The target is a bacterial acyltransferase.

Target sequence: MPYRNAPISIEDGAWIGAKTTVCPGVTVHRNAILTVGSVATKDMEENGIYQGNPAVKIRERIIKGIQ

Starting antibody Fv, with heavy (HC) and light (LC) chains each numbered sequentially: VH: EVQLVESGGGVVQPGGSLRLSCVASGFTLSDYSTNWVRQAPGKGLEWVAFVFSKTNSKYYAESVRGRFTISRDDSKNTVFLQMDSLRPEDTAIYYCAKNGVDPETGDILFYFEHWGQGTLVTVSS VL: QSALTQPASVSGSPGQSITISCTGTTSNIGFLDYVSWYQQHPGKAPKAIIFDVDERPSGISNRFSGSKFGNTASLTISGLQAEDEADYYCAAFDVDTTTLFGGGTKVTVL

Co-folded model of the target and the binder:
Amino acid sequence: MPYRNAPISIEDGAWIGAKTTVCPGVTVHRNAILTVGSVATKDMEENGIYQGNPAVKIRERIIKGIQ
Amino acid sequence: EVQLVESGGGVVQPGGSLRLSCVASGFTLSDYSTNWVRQAPGKGLEWVAFVFSKTNSKYYAESVRGRFTISRDDSKNTVFLQMDSLRPEDTAIYYCAKNGVDPETGDILFYFEHWGQGTLVTVSS
Amino acid sequence: QSALTQPASVSGSPGQSITISCTGTTSNIGFLDYVSWYQQHPGKAPKAIIFDVDERPSGISNRFSGSKFGNTASLTISGLQAEDEADYYCAAFDVDTTTLFGGGTKVTVL
Repeated sequence: MPYRNAPISIEDGAWIGAKTTVCPGVTVHRNAILTVGSVATKDMEENGIYQGNPAVKIRERIIKGIQ
Repeated sequence: EVQLVESGGGVVQPGGSLRLSCVASGFTLSDYSTNWVRQAPGKGLEWVAFVFSKTNSKYYAESVRGRFTISRDDSKNTVFLQMDSLRPEDTAIYYCAKNGVDPETGDILFYFEHWGQGTLVTVSS
Repeated sequence: QSALTQPASVSGSPGQSITISCTGTTSNIGFLDYVSWYQQHPGKAPKAIIFDVDERPSGISNRFSGSKFGNTASLTISGLQAEDEADYYCAAFDVDTTTLFGGGTKVTVL
């Protein structure tokens, strides 16, 4: 397998929980949450709450009142 | 109707092992997250472990990590808690609890919608 | 040591309203809206009465209401009745630790 150093991008409002791993090249989109002990191997969608290894979306945040 | 029934509690000496079972009815465990929550005598509630059925991801409180193992058998609609290297501070009623689900979206909700009646574990010499 | 701070006890007279506080941190109550409350009568399993800060599960009286401000969530019981005498626990989803419970509040109806 080729080894690559690729940037990790964490957008506004995102939260990366304790004891997590965000793999190289992953974007954590706006307001997404990676919960404790989870491993993000693919981009995390805006407003998604992700859990597990590999992390999957388990819930959609609803963010009201953005002006 | 949703029911959760715990079993397997008892009295053990420090360093011993027990295996707790939680049998679910009225819903399929493979669709939900199942938790163990304990309550020491005269004390409050403490979350212990959960399994997210979709990915079979398992999480533990730091107080039990490395000693307890959560698992499930979908054919029996049952979740287990294997407890090894038990300590006197593990003495508690152990509850099995199911997360709620949003009926419109199918999202797992972050609260314990249904609880069993608990099974008592006593660790003493 | 509970991760969320509740008063040890709260009391009120029948018909009055009481409020139970639950104080956490930014990583739980401050940042997210996933606070729940549980009622526990002696010898019984806990029962959910509030989730998502202010939502009631089916079958829960509208005398129970929830709110939050900053890092503090509140449970209000209006029209206090003898059957409300119980222990009450808050819980919150925490990004860094999963589920946290408060230490519990004993409600006494005088």

All structures and changes in binding reported here are predicted, not measured.

## Round 1: CDR-H2 and CDR-L3

The substitutions are F to L at HC position 52, Y to F at HC 59, V to L at LC 95 and D to N at LC 96. The starting design has no reliable pose from which to read contacts. Introduced together, they give an improved predicted affinity, and this variant becomes the template.

HC L52 and HC F59 rest against target Q51, with HC L52 also reaching target I58. LC L95 packs against target W15 and forms a backbone hydrogen bond with target V36. LC N96 touches target A18 and hydrogen-bonds to its backbone. No single substitution can take the credit.

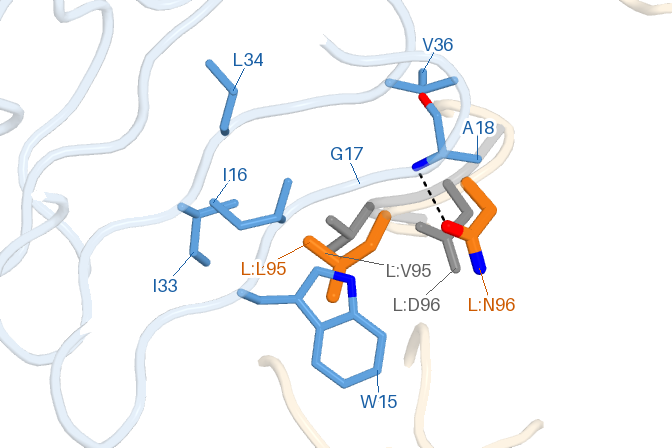
LC V95L and D96N near target W15, A18 and V36, with old side chains gray, new ones orange and target residues blue. Only one of the repeated predictions is pictured each time, with dashes for its possible hydrogen bonds; the text follows the consensus of the predictions, so the two can differ.

## Round 2: LC 98

The substitution is T to L at LC position 98, in CDR-L3, where threonine only grazes target V36. In summary, it is a predicted improvement, and it joins the template. Leucine packs against target V36, and this better hydrophobic fit probably outweighs the loss of LC N96's packing on target A18.

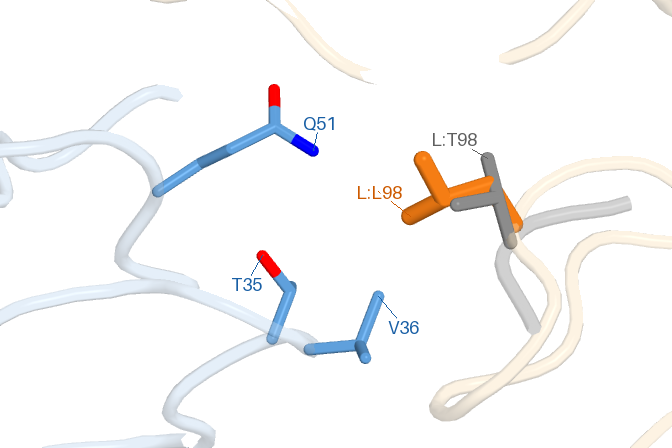
LC T98L beside target T35, V36 and Q51.

## Round 3: HC 108 and LC 98

I to R at HC position 108, in CDR-H3, comes with L to A at LC 98. The isoleucine packs against target I58 and pairs with its backbone, while the leucine covers target V36. The computed effect on binding is unfavorable, and no dependable pose remains. Both substitutions remove a branched hydrophobic side chain, so either could be responsible.

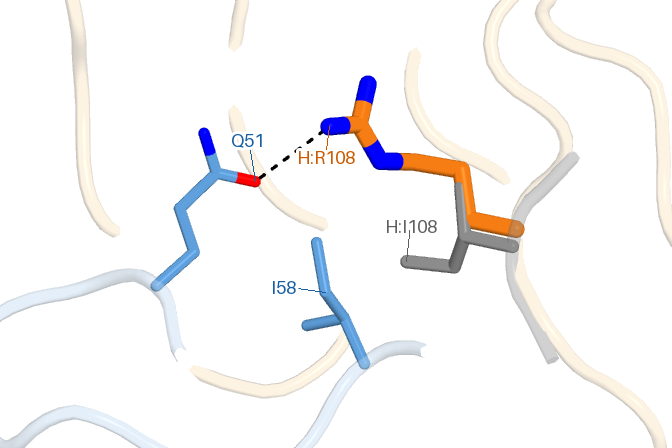
HC I108R beside target Q51 and I58.

## Round 4: LC 34

The substitution is Y to L at LC position 34, in CDR-L1, where the ring lies against target I49 and R59. The variant is predicted to be less able to bind. Leucine scarcely reaches either residue, and HC D107 loses its hydrogen bond to the target E60 backbone. The ring's length and flat face seem to matter.

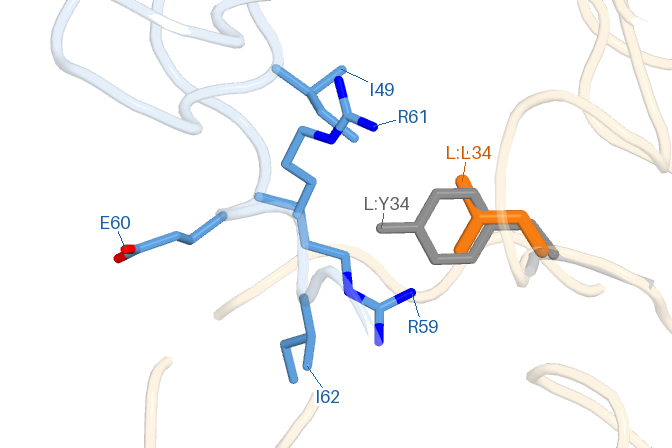
LC Y34L near target I49, R59 and E60.

## Round 5: HC 59 and LC 34

F to L at HC position 59 is paired with Y to W at LC 34. The old rings contact target Q51 and target I49 and R59, respectively. Predicted affinity afterward is sharply reduced, with no reliable pose. Leucine may cover too little, or tryptophan may be too wide; the pairing cannot separate these.

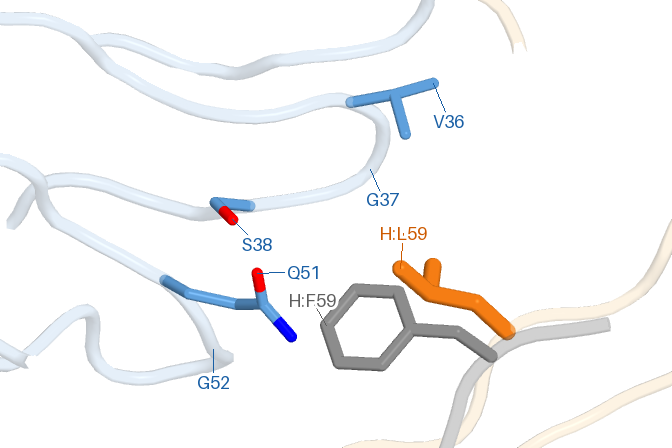
HC F59L near target V36, Q51 and G52.

## Round 6: HC 57 and HC 59

S to L at HC position 57 accompanies F to L at HC 59, both in CDR-H2. The serine touches target G52 and hydrogen-bonds to the target N53 backbone; the phenylalanine meets target Q51. Together they give a severely compromised predicted affinity and an uncertain pose. Losing the hydroxyl, the ring or both could explain it.

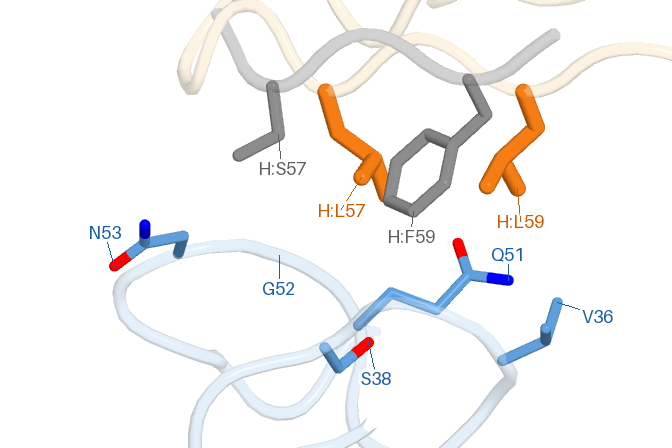
HC S57L and F59L near target Q51, G52 and N53.

## Round 7: HC 110 and the LC loops

The substitutions are F to I at HC position 110, L to Y at LC 32, D to M at LC 52 and L to W at LC 95. HC F110 packs against target I49, I58 and R59, and LC D52 forms a salt bridge with that arginine. LC L32 brushes target I33 and R61, while LC L95 engages target W15 and V36.

The set amounts to a large predicted setback, without a credible pose. Stripping both a ring and a countercharge from target R59 is a plausible cause, though nothing isolates it.

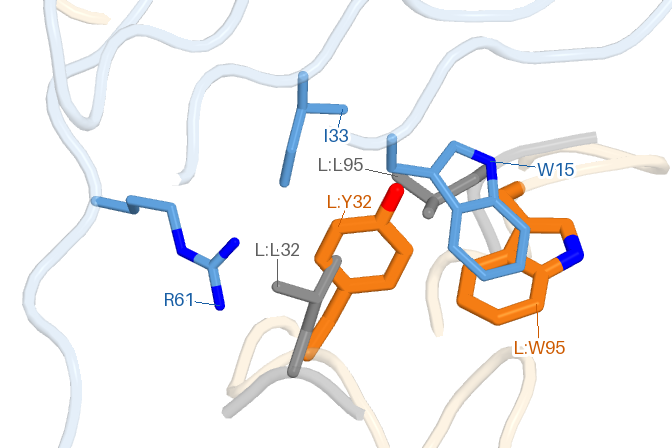
LC L95W and L32Y near target W15, I33 and R61, with the variant laid onto the template's pose.

## Round 8: LC 93

The substitution is F to W at LC position 93, in CDR-L3, where phenylalanine rests on target T35. Its computed effect on binding is favorable, and the template takes it up. The larger ring spans target T35 and I49, probably burying more nonpolar surface. Elsewhere, HC K54 gains a hydrogen bond to the target K57 backbone, and LC S27 meets target W15.

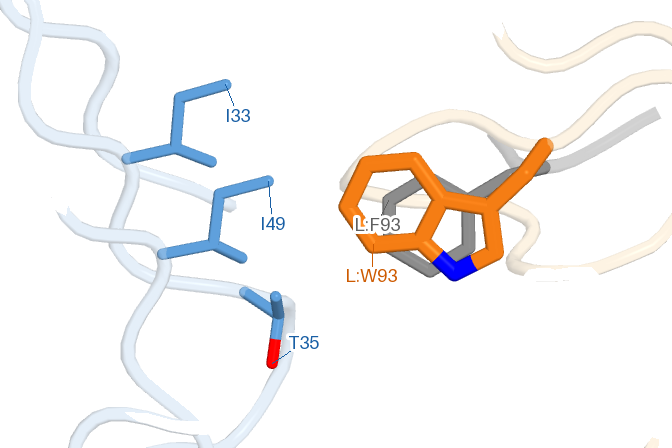
LC F93W beside target I33, T35 and I49.

## Round 9: HC 107

The substitution is D to E at HC position 107, in CDR-H3. Aspartate lies against target R59 and hydrogen-bonds to the target E60 backbone. The variant is expected to bind less well. Glutamate keeps those contacts but brings its charge close to that of target E60, so repulsion is the likely cost.

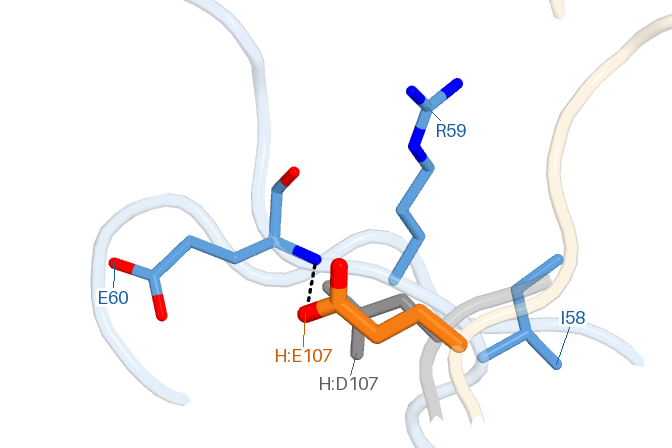
HC D107E near target I58, R59 and E60.

## Round 10: HC 109

The substitution is L to W at HC position 109, in CDR-H3, where leucine just skims target R59. Modelled affinity afterward is greatly reduced. Tryptophan does pack against target R59, LC F31 meets target R61, and LC E55 forms a salt bridge with target K64, while HC K54 loses its backbone partner, target K57. These mostly added contacts do not explain the drop.

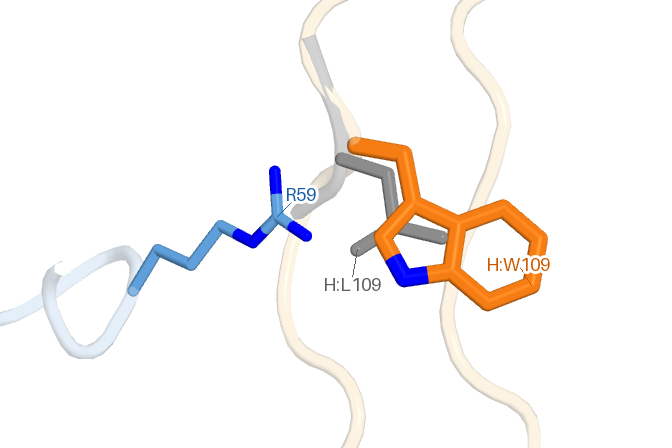
HC L109W beside target R59.

## Round 11: LC 93

The substitution is W to I at LC position 93, replacing the ring across target T35 and I49. It gives a badly compromised predicted affinity. Isoleucine makes no lasting contact, LC L95 loses target G17 and I33, and LC S27 loses target W15. A large ring here appears to help seat the neighboring residues too.

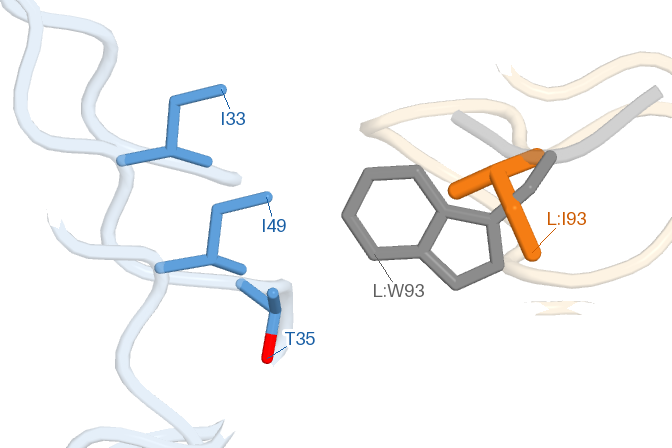
LC W93I beside target I33, T35 and I49.

## Round 12: HC 57

The substitution is S to K at HC position 57, where serine hydrogen-bonds to the target N53 backbone. The result is a major predicted setback, and the pose becomes unreliable. A long, charged side chain probably fits poorly where a small hydroxyl sits close to the target's main chain.

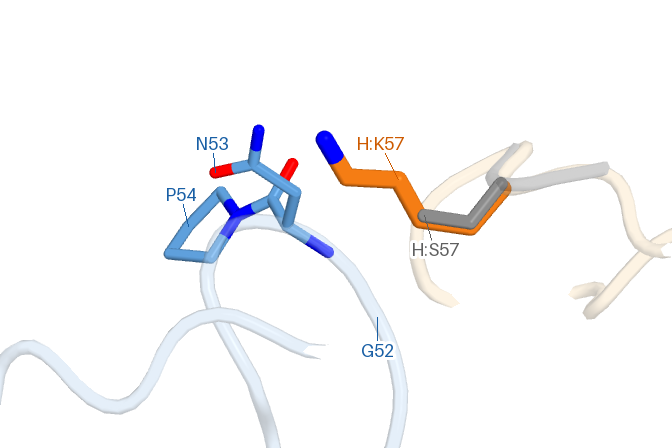
HC S57K near target G52, N53 and P54, with the variant laid onto the template's pose.

## Round 13: HC 109 and LC 95

L to D at HC position 109 comes with L to Y at LC 95. The first leucine hardly contacts target R59; the second packs against target W15, G17 and I33 and pairs with the target V36 backbone. The computed effect on binding is strongly unfavorable, leaving no trustworthy pose. Tyrosine may crowd its site, but the aspartate could equally be responsible.

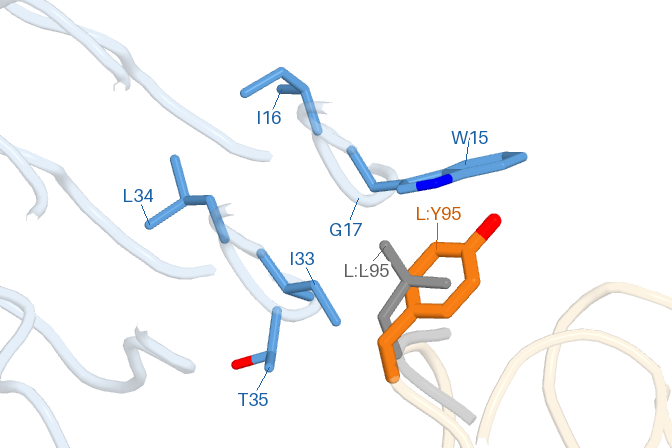
LC L95Y near target W15, G17 and I33.

## Round 14: HC 33 and HC 108

S to N at HC position 33, in CDR-H1, accompanies I to V at HC 108. The serine has no stable target contact, while the isoleucine packs against target I58 and pairs with its backbone. The variant is predicted to be better able to bind, and becomes the template.

Asparagine also stays clear of the target. Valine keeps the backbone hydrogen bond, but neither it nor HC L52 now packs against target I58. The contacts leave the gain unexplained, and neither substitution is isolated.

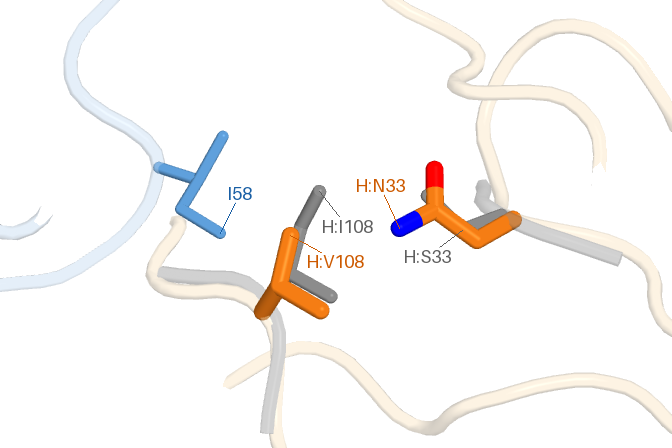
HC I108V and S33N, shown with target I58.

## Round 15: LC 98

The substitution is L to Q at LC position 98, where leucine covers target V36. Predicted affinity afterward is much reduced. Glutamine still touches target V36 and adds a hydrogen bond to target Q51, while LC L95 loses target G17. Since leucine also outperforms threonine, the likely preference is for a nonpolar side chain, which the new bond cannot replace.

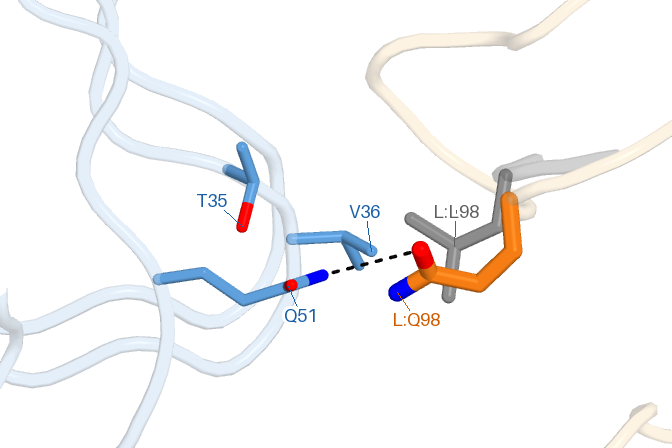
LC L98Q beside target T35, V36 and Q51.

## Round 16: HC 57 and HC 59

S to Q at HC position 57 is paired with F to A at HC 59, replacing the residues that meet the target N53 backbone and target Q51. Together they give a heavily compromised predicted affinity. Glutamine retains the hydrogen bond and packs against target G52 and N53, but alanine makes no persistent contact. The missing ring, the extra bulk at HC 57 or both may be to blame.

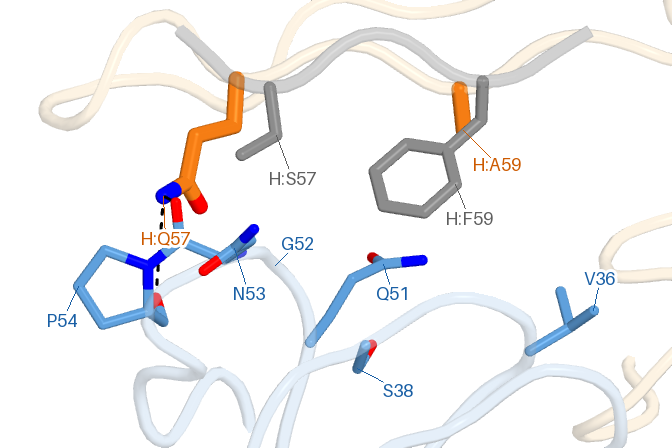
HC S57Q and F59A near target Q51, G52 and N53.

## Round 17: HC 57

The substitution is S to M at HC position 57, again replacing the hydroxyl bonded to the target N53 backbone. It is a predicted setback. Methionine packs against target G52 and N53 but loses the hydrogen bond. Every larger residue tried here, alone or paired, fares worse, suggesting that small size matters alongside hydrogen bonding.

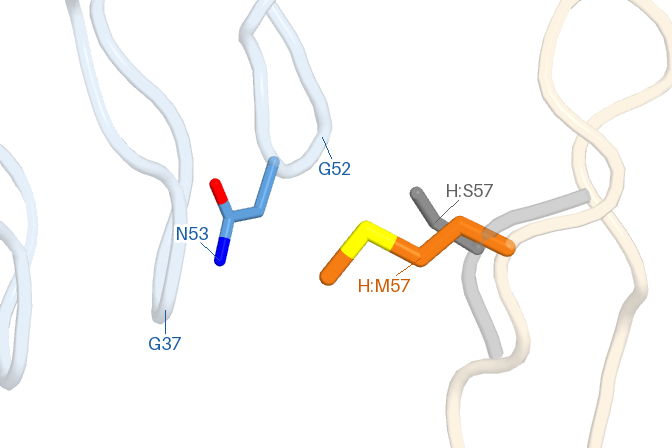
HC S57M near target G37, G52 and N53.

## The resulting design

The best design is the template from round 14, carrying HC S33N, F52L, Y59F and I108V with LC F93W, V95L, D96N and T98L. It is predicted to bind far better than the start, with moderate confidence in its interface.

Final sequence: VH: EVQLVESGGGVVQPGGSLRLSCVASGFTLSDYNTNWVRQAPGKGLEWVAFVLSKTNSKFYAESVRGRFTISRDDSKNTVFLQMDSLRPEDTAIYYCAKNGVDPETGDVLFYFEHWGQGTLVTVSS VL: QSALTQPASVSGSPGQSITISCTGTTSNIGFLDYVSWYQQHPGKAPKAIIFDVDERPSGISNRFSGSKFGNTASLTISGLQAEDEADYYCAAWDLNTLTLFGGGTKVTVL

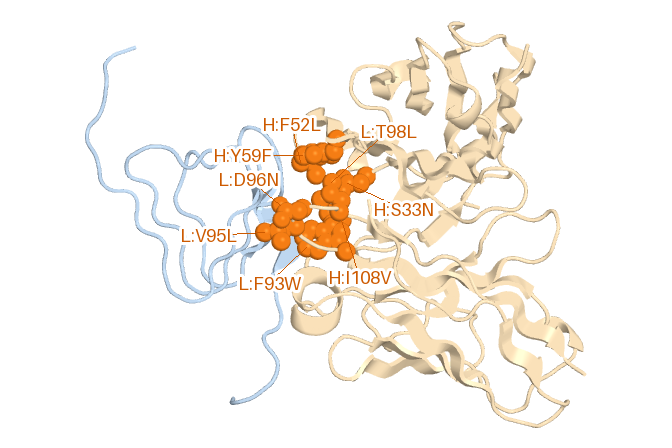
The final complex, with the target pale blue, the binder pale orange and side chains that differ from the start as orange spheres.

## What the predictions favor

The predictions favor aromatic cover around target T35, I49 and R59. Single substitutions support tryptophan at LC 93 and tyrosine at LC 34, and argue against aliphatic replacements. HC F110 and the LC D52 salt bridge complete this patch, though neither is tested alone.

Target V36 favors nonpolar leucine at LC 98, while LC L95 covers target W15, G17 and I33. HC F59 lies against target Q51. Variants that enlarge LC 95 or shrink HC 59 all fare poorly, but always alongside other substitutions.

Hydrogen bonds to the target's backbone help hold the modelled pose: HC S57 to N53, HC K54 to K57, HC D107 to E60, HC V108 to I58, LC L95 to V36 and LC N96 to A18. Short side chains are favored at HC 57 and HC 107.

The predictions argue against a longer acid near target E60, tryptophan at HC 109, and trading hydrophobic packing at LC 98 for an extra hydrogen bond.